Side-chain swaps in a minibinder against an integron-associated effector binding protein

The starting design was an 81-residue helical minibinder that lay with its first two helices against the target, an integron-associated effector binding domain protein from Planococcaceae. All structures and changes in binding described here were computed, not measured.

Target sequence: MQARLVKRERSYMVGIAVSIPSDQQQNIKLNKTVMKRLVSLQRYLTLQGTEEIIAIRSSKQHTEGHFDWVIGYDVPRRFLVHRDFTLCEVPSGTYFVGTKGARVESVYNSMKSHWVMAEMYDENKTLFERYTISGEDKRVEVFSRVKAKVNPLQNYA

Starting design: SKKKKIEEIKDLIESASEDQEEVIMLILKIIIEKAEELGLSPSLKQKFIEEYGKFEKAIKGKDKKKIKEILKKIIKLLESI

Co-folded model of the target and the binder:
């Protein structure tokens, strides 16, 4: 697994809200029904179909055995969206980013054993996935917001 | 294993771009805070504390040459565990 820590500014995404029985299985999140809905969302956002897919998990689980996700695309600013779609804010902060090929399950399996990730991960922190599924180089990155364990130099911006 | 932990830390440091000094300082703080889990001797832990102080000063002074020298020393210290 390639891993890095990155500082990110606040960003926004627009997606479709889905309820999924397992939060770590790519085929369940990106099934045929979801992919059809993403085509409609691309048209709504006037995208070219080459954008990376963002899947962000809710930190609050409302249905037993299921996780709430919003799956869609980055947008440059917040705006009022059609009721079929959901706007999400992705908080600023330091993110642990893992990648291991094109399968998100491989990334999660490697992240569970990564020492830095295990020492910094807080399951109540923001978690999202970024998929490159068009073109020749298919890949997935998992972003997990991490907590500083020492007084940070800056902080809180 | 401790060897795997050290390689994972080296990979994070080597993947950081030069404009991400704050991220590298976070990694150094983790190494120092978790020194026992990494198998650092007290003398080696002290060497990391010293390099952290030098790195902080080099960032404040915008001394890119010193920043690179300190990063190379940190990698060598990690390899010596």
């Amino acid at each position: 697994m390639q891993a890095r820590l990155v500082k990110r500014e606040r960003s926004y995404m627009v997606g479709i809200a889905v309820s999924i029985p397992s939060d770590q299985q790519q085929n369940i999140k990106l099934n045929k029904t979801v992919m059809k809905r993403l085509v409609s969302l691309q048209r709504y956002l006037t995208l070219q179909g080459t954008e990376e897919i963002i899947a962000i998990r809710s930190s609050k689980q409302h249905t037993e055995g299921h996780f709430d996700w919003v799956i869609g695309y980055d947008v440059p600013r917040r705006f009022l969206v059609h009721r079929d779609f959901t706007l999400c804010e992705v908080p600023s902060g330091t993110y642990f980013v893992g990648t291991k090929g094109a399968r998100v399950e491989s990334v999660y399996n490697s992240m569970k054993s990564h020492w830095v990730m295990a020492e910094m991960y807080d399951e109540n922190k923001t978690l999202f996935e970024r998929y490159t599924i068009s073109g020749e180089d298919k890949r997935v990155e998992v972003f997990s917001r991490v907590k500083a364990k020492v007084n940070p130099l800056q902080n809180y911006a | 294993s401790k060897k795997k932990k050290i390689e994972e830390i080296k990979d994070l440091i080597e993947s950081a771009s030069e404009d991400q000094e704050e991220v590298i300082m976070l990694i150094l703080k983790i190494i120092i805070e978790k020194a026992e889990e990494l198998g650092l001797s007290p003398s080696l832990k002290q060497k990391f504390i010293e390099e952290y102080g030098k790195f902080e000063k080099a960032i404040k002074g915008k001394d890119k040459k010193k920043i690179k020298e300190i990063l190379k020393k940190i990698i060598k210290l990690l390899e010596s565990i």

Binder residues K5, I9, I30, K34 and L38 gathered around target W115, and K34 formed a salt bridge with target E119. Binder L12, S15 and V23 met the target strand from A3 to L5, while L26 rested on target M120. Each mutant was built from and compared with the reference, the best design at that point.

1. Introducing E8F and E22D lowered the predicted affinity. In helix 1, E8 had touched target H114 and hydrogen-bonded to the target W115 backbone; E22, in helix 2, had no steady partner. The mutant could not be placed reliably, so blaming phenylalanine's inability to hydrogen-bond was only an inference.

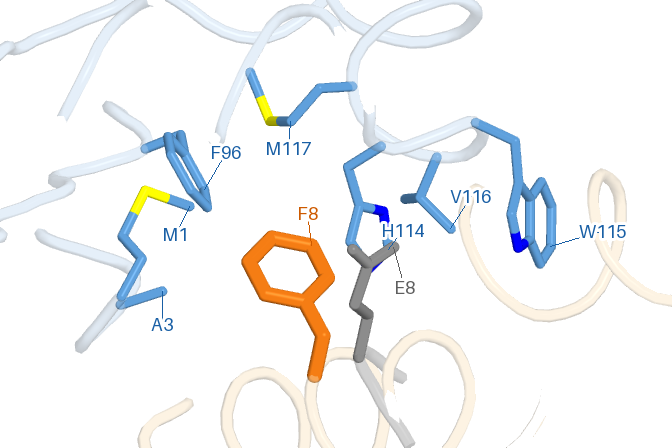
E8F near target H114 and W115, with the old side chain gray, the new one orange and target residues blue. The close-ups each come from a single predicted structure, whose polar contacts are dashed; the text follows the consensus of the predictions, so the two can differ.

2. E22S with I27W, both in helix 2, was predicted to impair binding. I27 had only grazed target L5, and no dependable pose emerged for the mutant. Tryptophan may have been too bulky there.

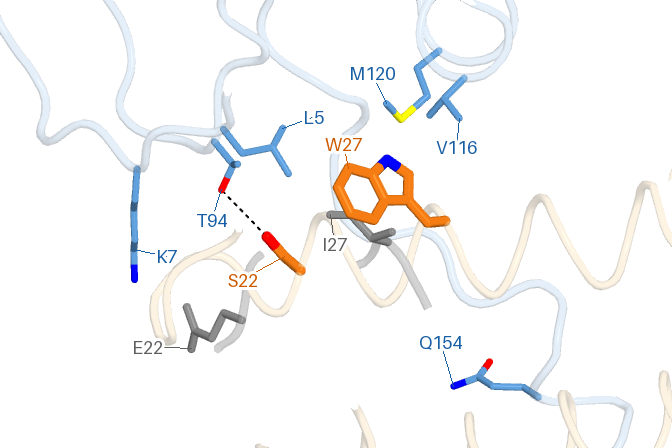
I27W and E22S with target L5, K7, V116 and M120.

3. Modeling suggested that, upon K4M and I30W, the binder lost affinity. K4 had brushed target S113, and I30 had leaned on target W115. The new pose was uncertain, but a second indole ring could have crowded that site.

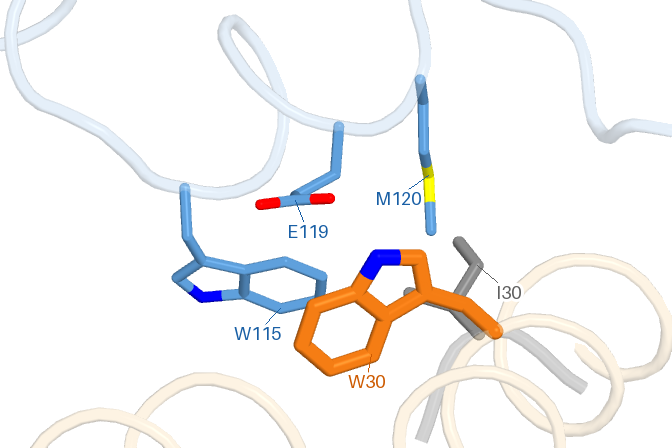
I30W beside target W115, E119 and M120.

4. Assessed K5F with S15Y; the mutant underperformed the reference in the prediction. These helix 1 positions had contacted target W115 and R4, respectively. With both made aromatic, no trustworthy pose remained to explain the loss.

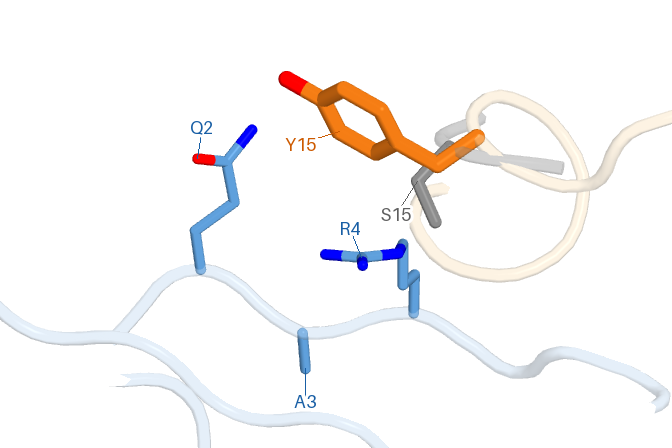
S15Y beside target Q2, A3 and R4.

5. K5L with L38F was expected to leave the binder holding less tightly. Both original residues had lain against target W115. Extra hydrophobicity around that ring did not suffice, and the unresolved pose left the cause open.

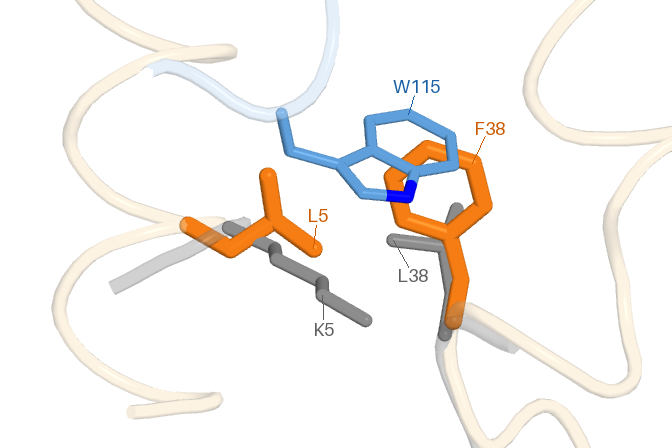
K5L and L38F around target W115, with the mutant laid onto the earlier design's pose.

6. Introducing I9V and I30L raised the predicted affinity greatly. The smaller V9 kept its contact with target W115, while L30 reached target W115, V116 and E119, where isoleucine had met only the tryptophan. Leucine branches farther from the backbone and may have fitted the target helix better, although neither swap was tested alone. Both were carried forward as the new reference.

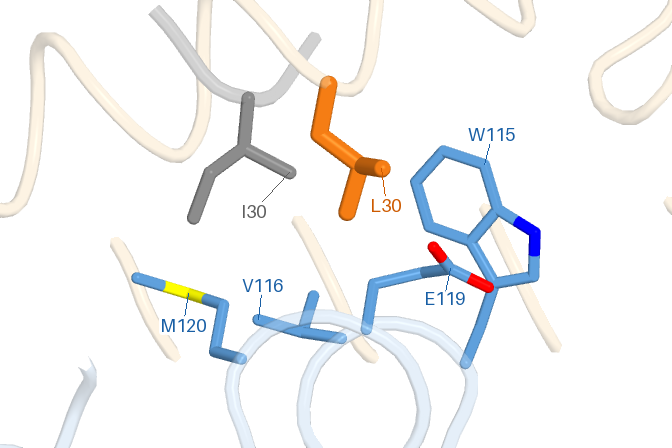
I30L against target W115, V116, E119 and M120.

7. V9I with Q20A was computed to impair binding. Position 9 touched target W115 either way. Loop residue Q20 had rested on target L5 and hydrogen-bonded to its backbone, whereas alanine hardly reached it. Binder S15 also lost its bond to that backbone, and I27 left target M120, suggesting that the glutamine had helped anchor the binder.

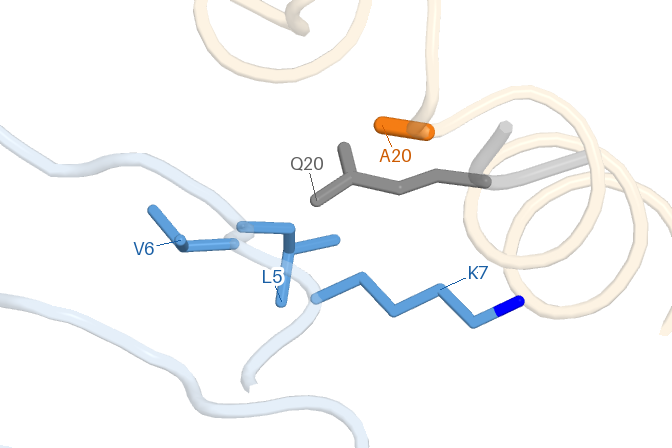
Q20A beside target L5, V6 and K7.

8. Modeling suggested that E8D and L26Q cost the binder affinity. D8 preserved the glutamate's contacts. In helix 2, Q26 kept target M120 but gave up the leucine's contact with target V150, and I27 slipped off M120. A new hydrogen bond from binder K4 to the target S113 backbone apparently did not repay the lost nonpolar contact.

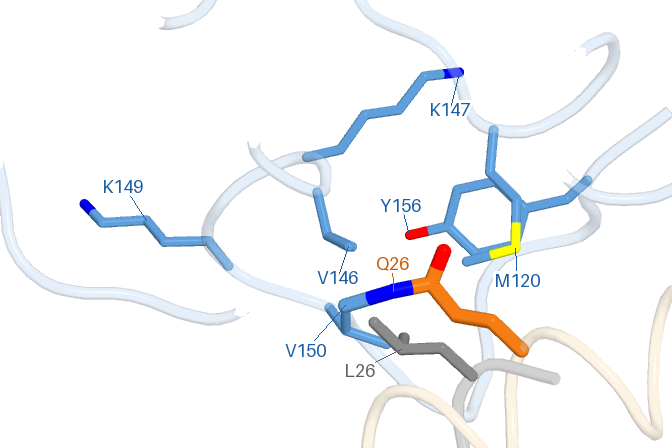
L26Q among target M120, V146, K147 and V150.

9. Assessed K4E with Q20L; predicted binding fell far below the reference. E4 lost a faint contact with target S113. L20 touched target L5, K7 and T94, but its side chain could not hydrogen-bond to the strand. Binder S15 lost its hold on target R4 and L5, and I27 on target M120. As with alanine, the missing amide was a plausible cause.

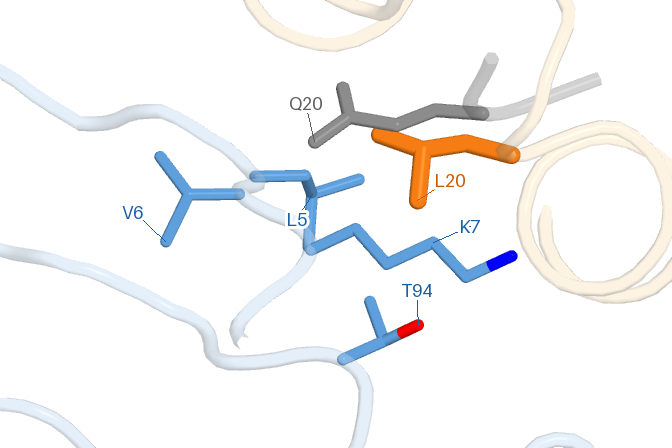
Q20L with target L5, V6, K7 and T94.

10. L38M with I49M was expected to loosen binding. The methionines kept the old partners, target W115 for position 38 and target Y156 for position 49 in helix 3. Binder I32 gained target L153 while I27 lost target M120, an exchange that did not clearly explain the decline.

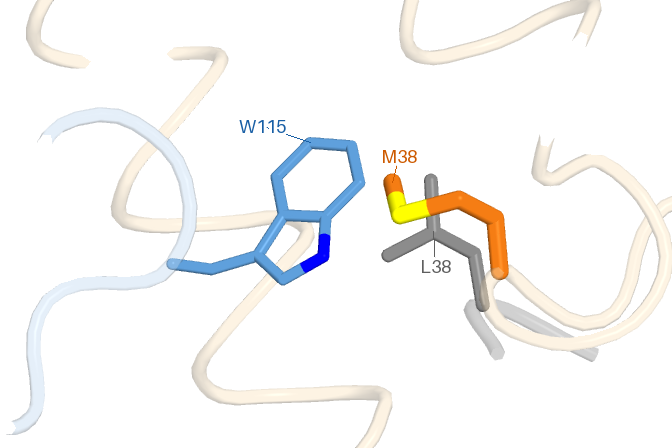
L38M beside target W115.

11. Introducing K45F and I49W into helix 3 lowered the predicted affinity. F45 lost the lysine's slight touch on target Y156, while W49 stayed against that tyrosine. Binder I32 gained target L153, but L12 lost target L5. The larger rings themselves found no new partners.

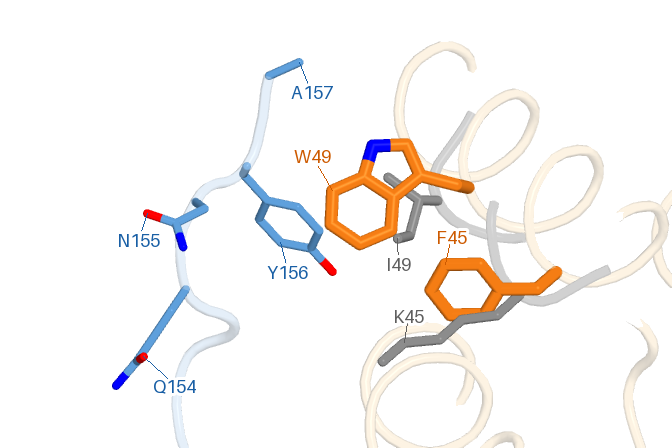
I49W and K45F near target Q154, N155 and Y156.

12. E8Q with D19Q was predicted to improve binding. Q8 retained the contact with target H114 and the bond to the target W115 backbone; loop residue 19 lost a marginal contact with target K7. Binder E22 gained a salt bridge to that lysine, and V23 and I27 reached target V6 and L5, respectively. Meanwhile L12 lost target F96, and S15 lost target R4 and L5. Removing two negative charges may have let the interface resettle. This mutant became the reference.

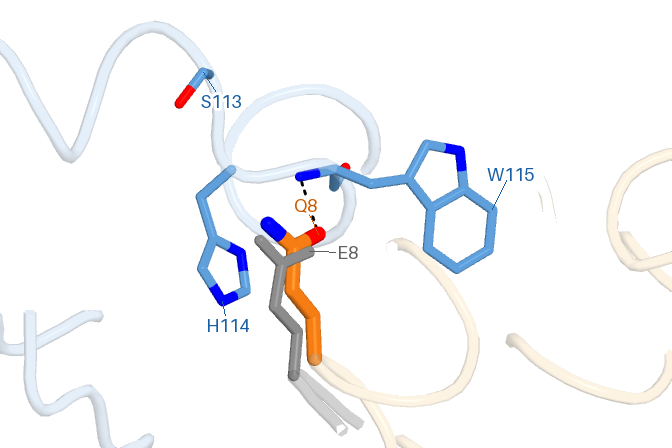
E8Q beside target S113, H114 and W115.

13. Modeling suggested that, upon K29Q and E56D, the binder retained about the same affinity. Position 29 traded target V150 for L153, position 56 still had no steady partner, and binder L26 picked up target T94. The exchange appeared even, and the swaps were not kept.

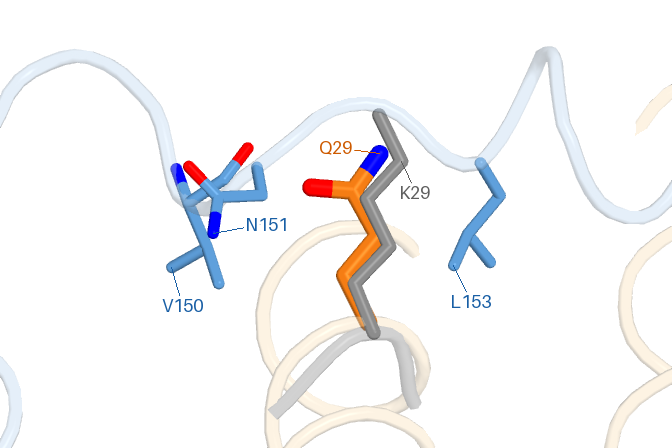
K29Q near target V150, N151 and L153.

14. Assessed M25L with L26R; the mutant outperformed the reference in the prediction and replaced it. Position 25 made no steady contact before or after. R26 lost target V150 but kept M120 and hydrogen-bonded to the target K147 backbone, as suits a long aliphatic stem with a polar tip. The pose shifted: binder K5 gained a backbone hydrogen bond with target W115, Q8 settled against that residue, and V9 reached target V116. The contacts newly gained in mutant 12 were lost. Arginine's reach may explain the contrast with Q26, though each came with another swap.

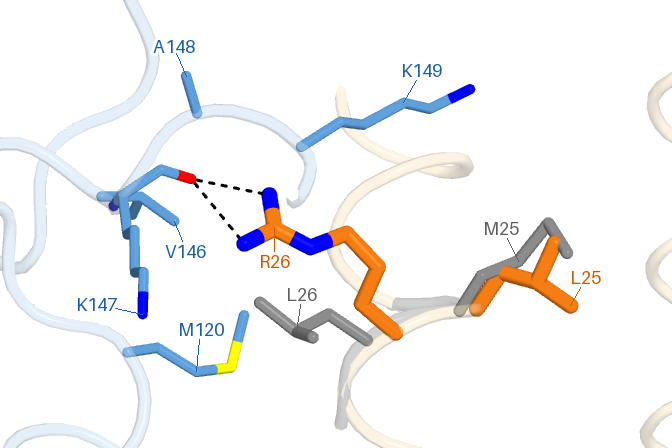
L26R and M25L near target M120 and K147, with the old binder laid onto the new pose.

15. E22M with I24M was expected to leave binding about as tight. M22 exchanged a salt bridge with target K149 for contact with target P152 and L153. Previously unengaged, position 24 met target L5 as binder A16 lost it. Gains and losses seemed to cancel, and the reference stood.

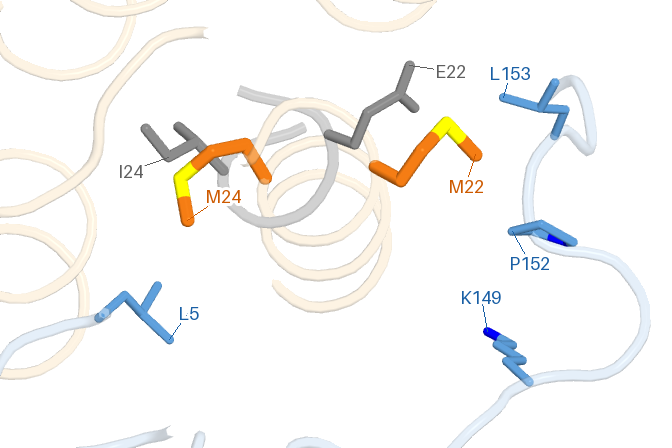
E22M and I24M with target L5, K149, P152 and L153.

16. Introducing E21P and E22M sharply lowered the predicted affinity. Position 21 had no steady partner either way. M22 lost the bridge to target K149 and only skimmed target A148 and V150, although neighboring binder residues gained contacts there. Since E22M had been tolerated alongside I24M, proline may have disturbed the start of helix 2.

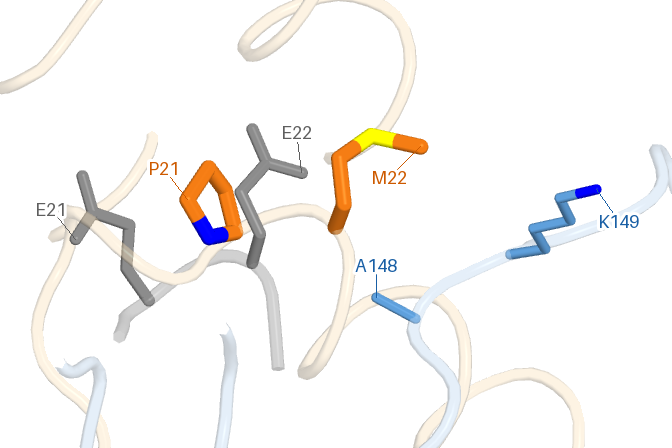
E22M and E21P near target A148 and K149.

17. K29Q with Y52F was computed to impair binding. Neither position had a steady contact in the reference. Q29 hydrogen-bonded to the target N151 backbone and touched target L153, while F52, in helix 3, met target V150 and L153. However, binder K5, Q8 and V9 lost their recent gains at target W115 and V116, which perhaps mattered more.

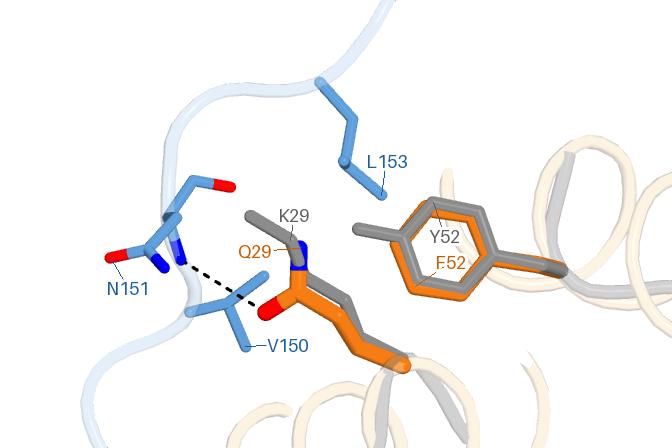
K29Q and Y52F near target V150, N151 and L153, with the old binder laid onto the new pose.

The best design was mutant 14, carrying E8Q, I9V, D19Q, M25L, L26R and I30L. Its interface was modeled with confidence, and its predicted binding was far better than that of the starting design.

Final design: SKKKKIEQVKDLIESASEQQEEVILRILKLIIEKAEELGLSPSLKQKFIEEYGKFEKAIKGKDKKKIKEILKKIIKLLESI

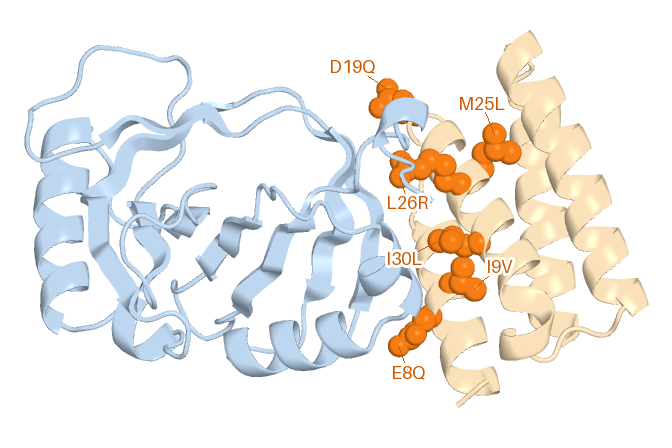
The final complex, with the target pale blue, the binder pale orange and side chains that differ from the start as orange spheres.

Overall, the predictions favored a binder that surrounded target W115 and its helix with modest aliphatic side chains (V9, I27, L30, L38) and lysine stems (K5, K34), with K34 also pairing with target E119. Binder L12 and V23 supplied nonpolar contact with the target strands. The predictions also favored long polar side chains that reached the target backbone: Q8 to target W115, Q20 to target L5 and R26 to target K147. They disfavored new aromatic residues at the positions tried, losing the amide at 20, proline early in helix 2, and contact with the target's C-terminal stretch at the expense of the W115 site. Because the swaps came in pairs, each single-position preference remained an inference.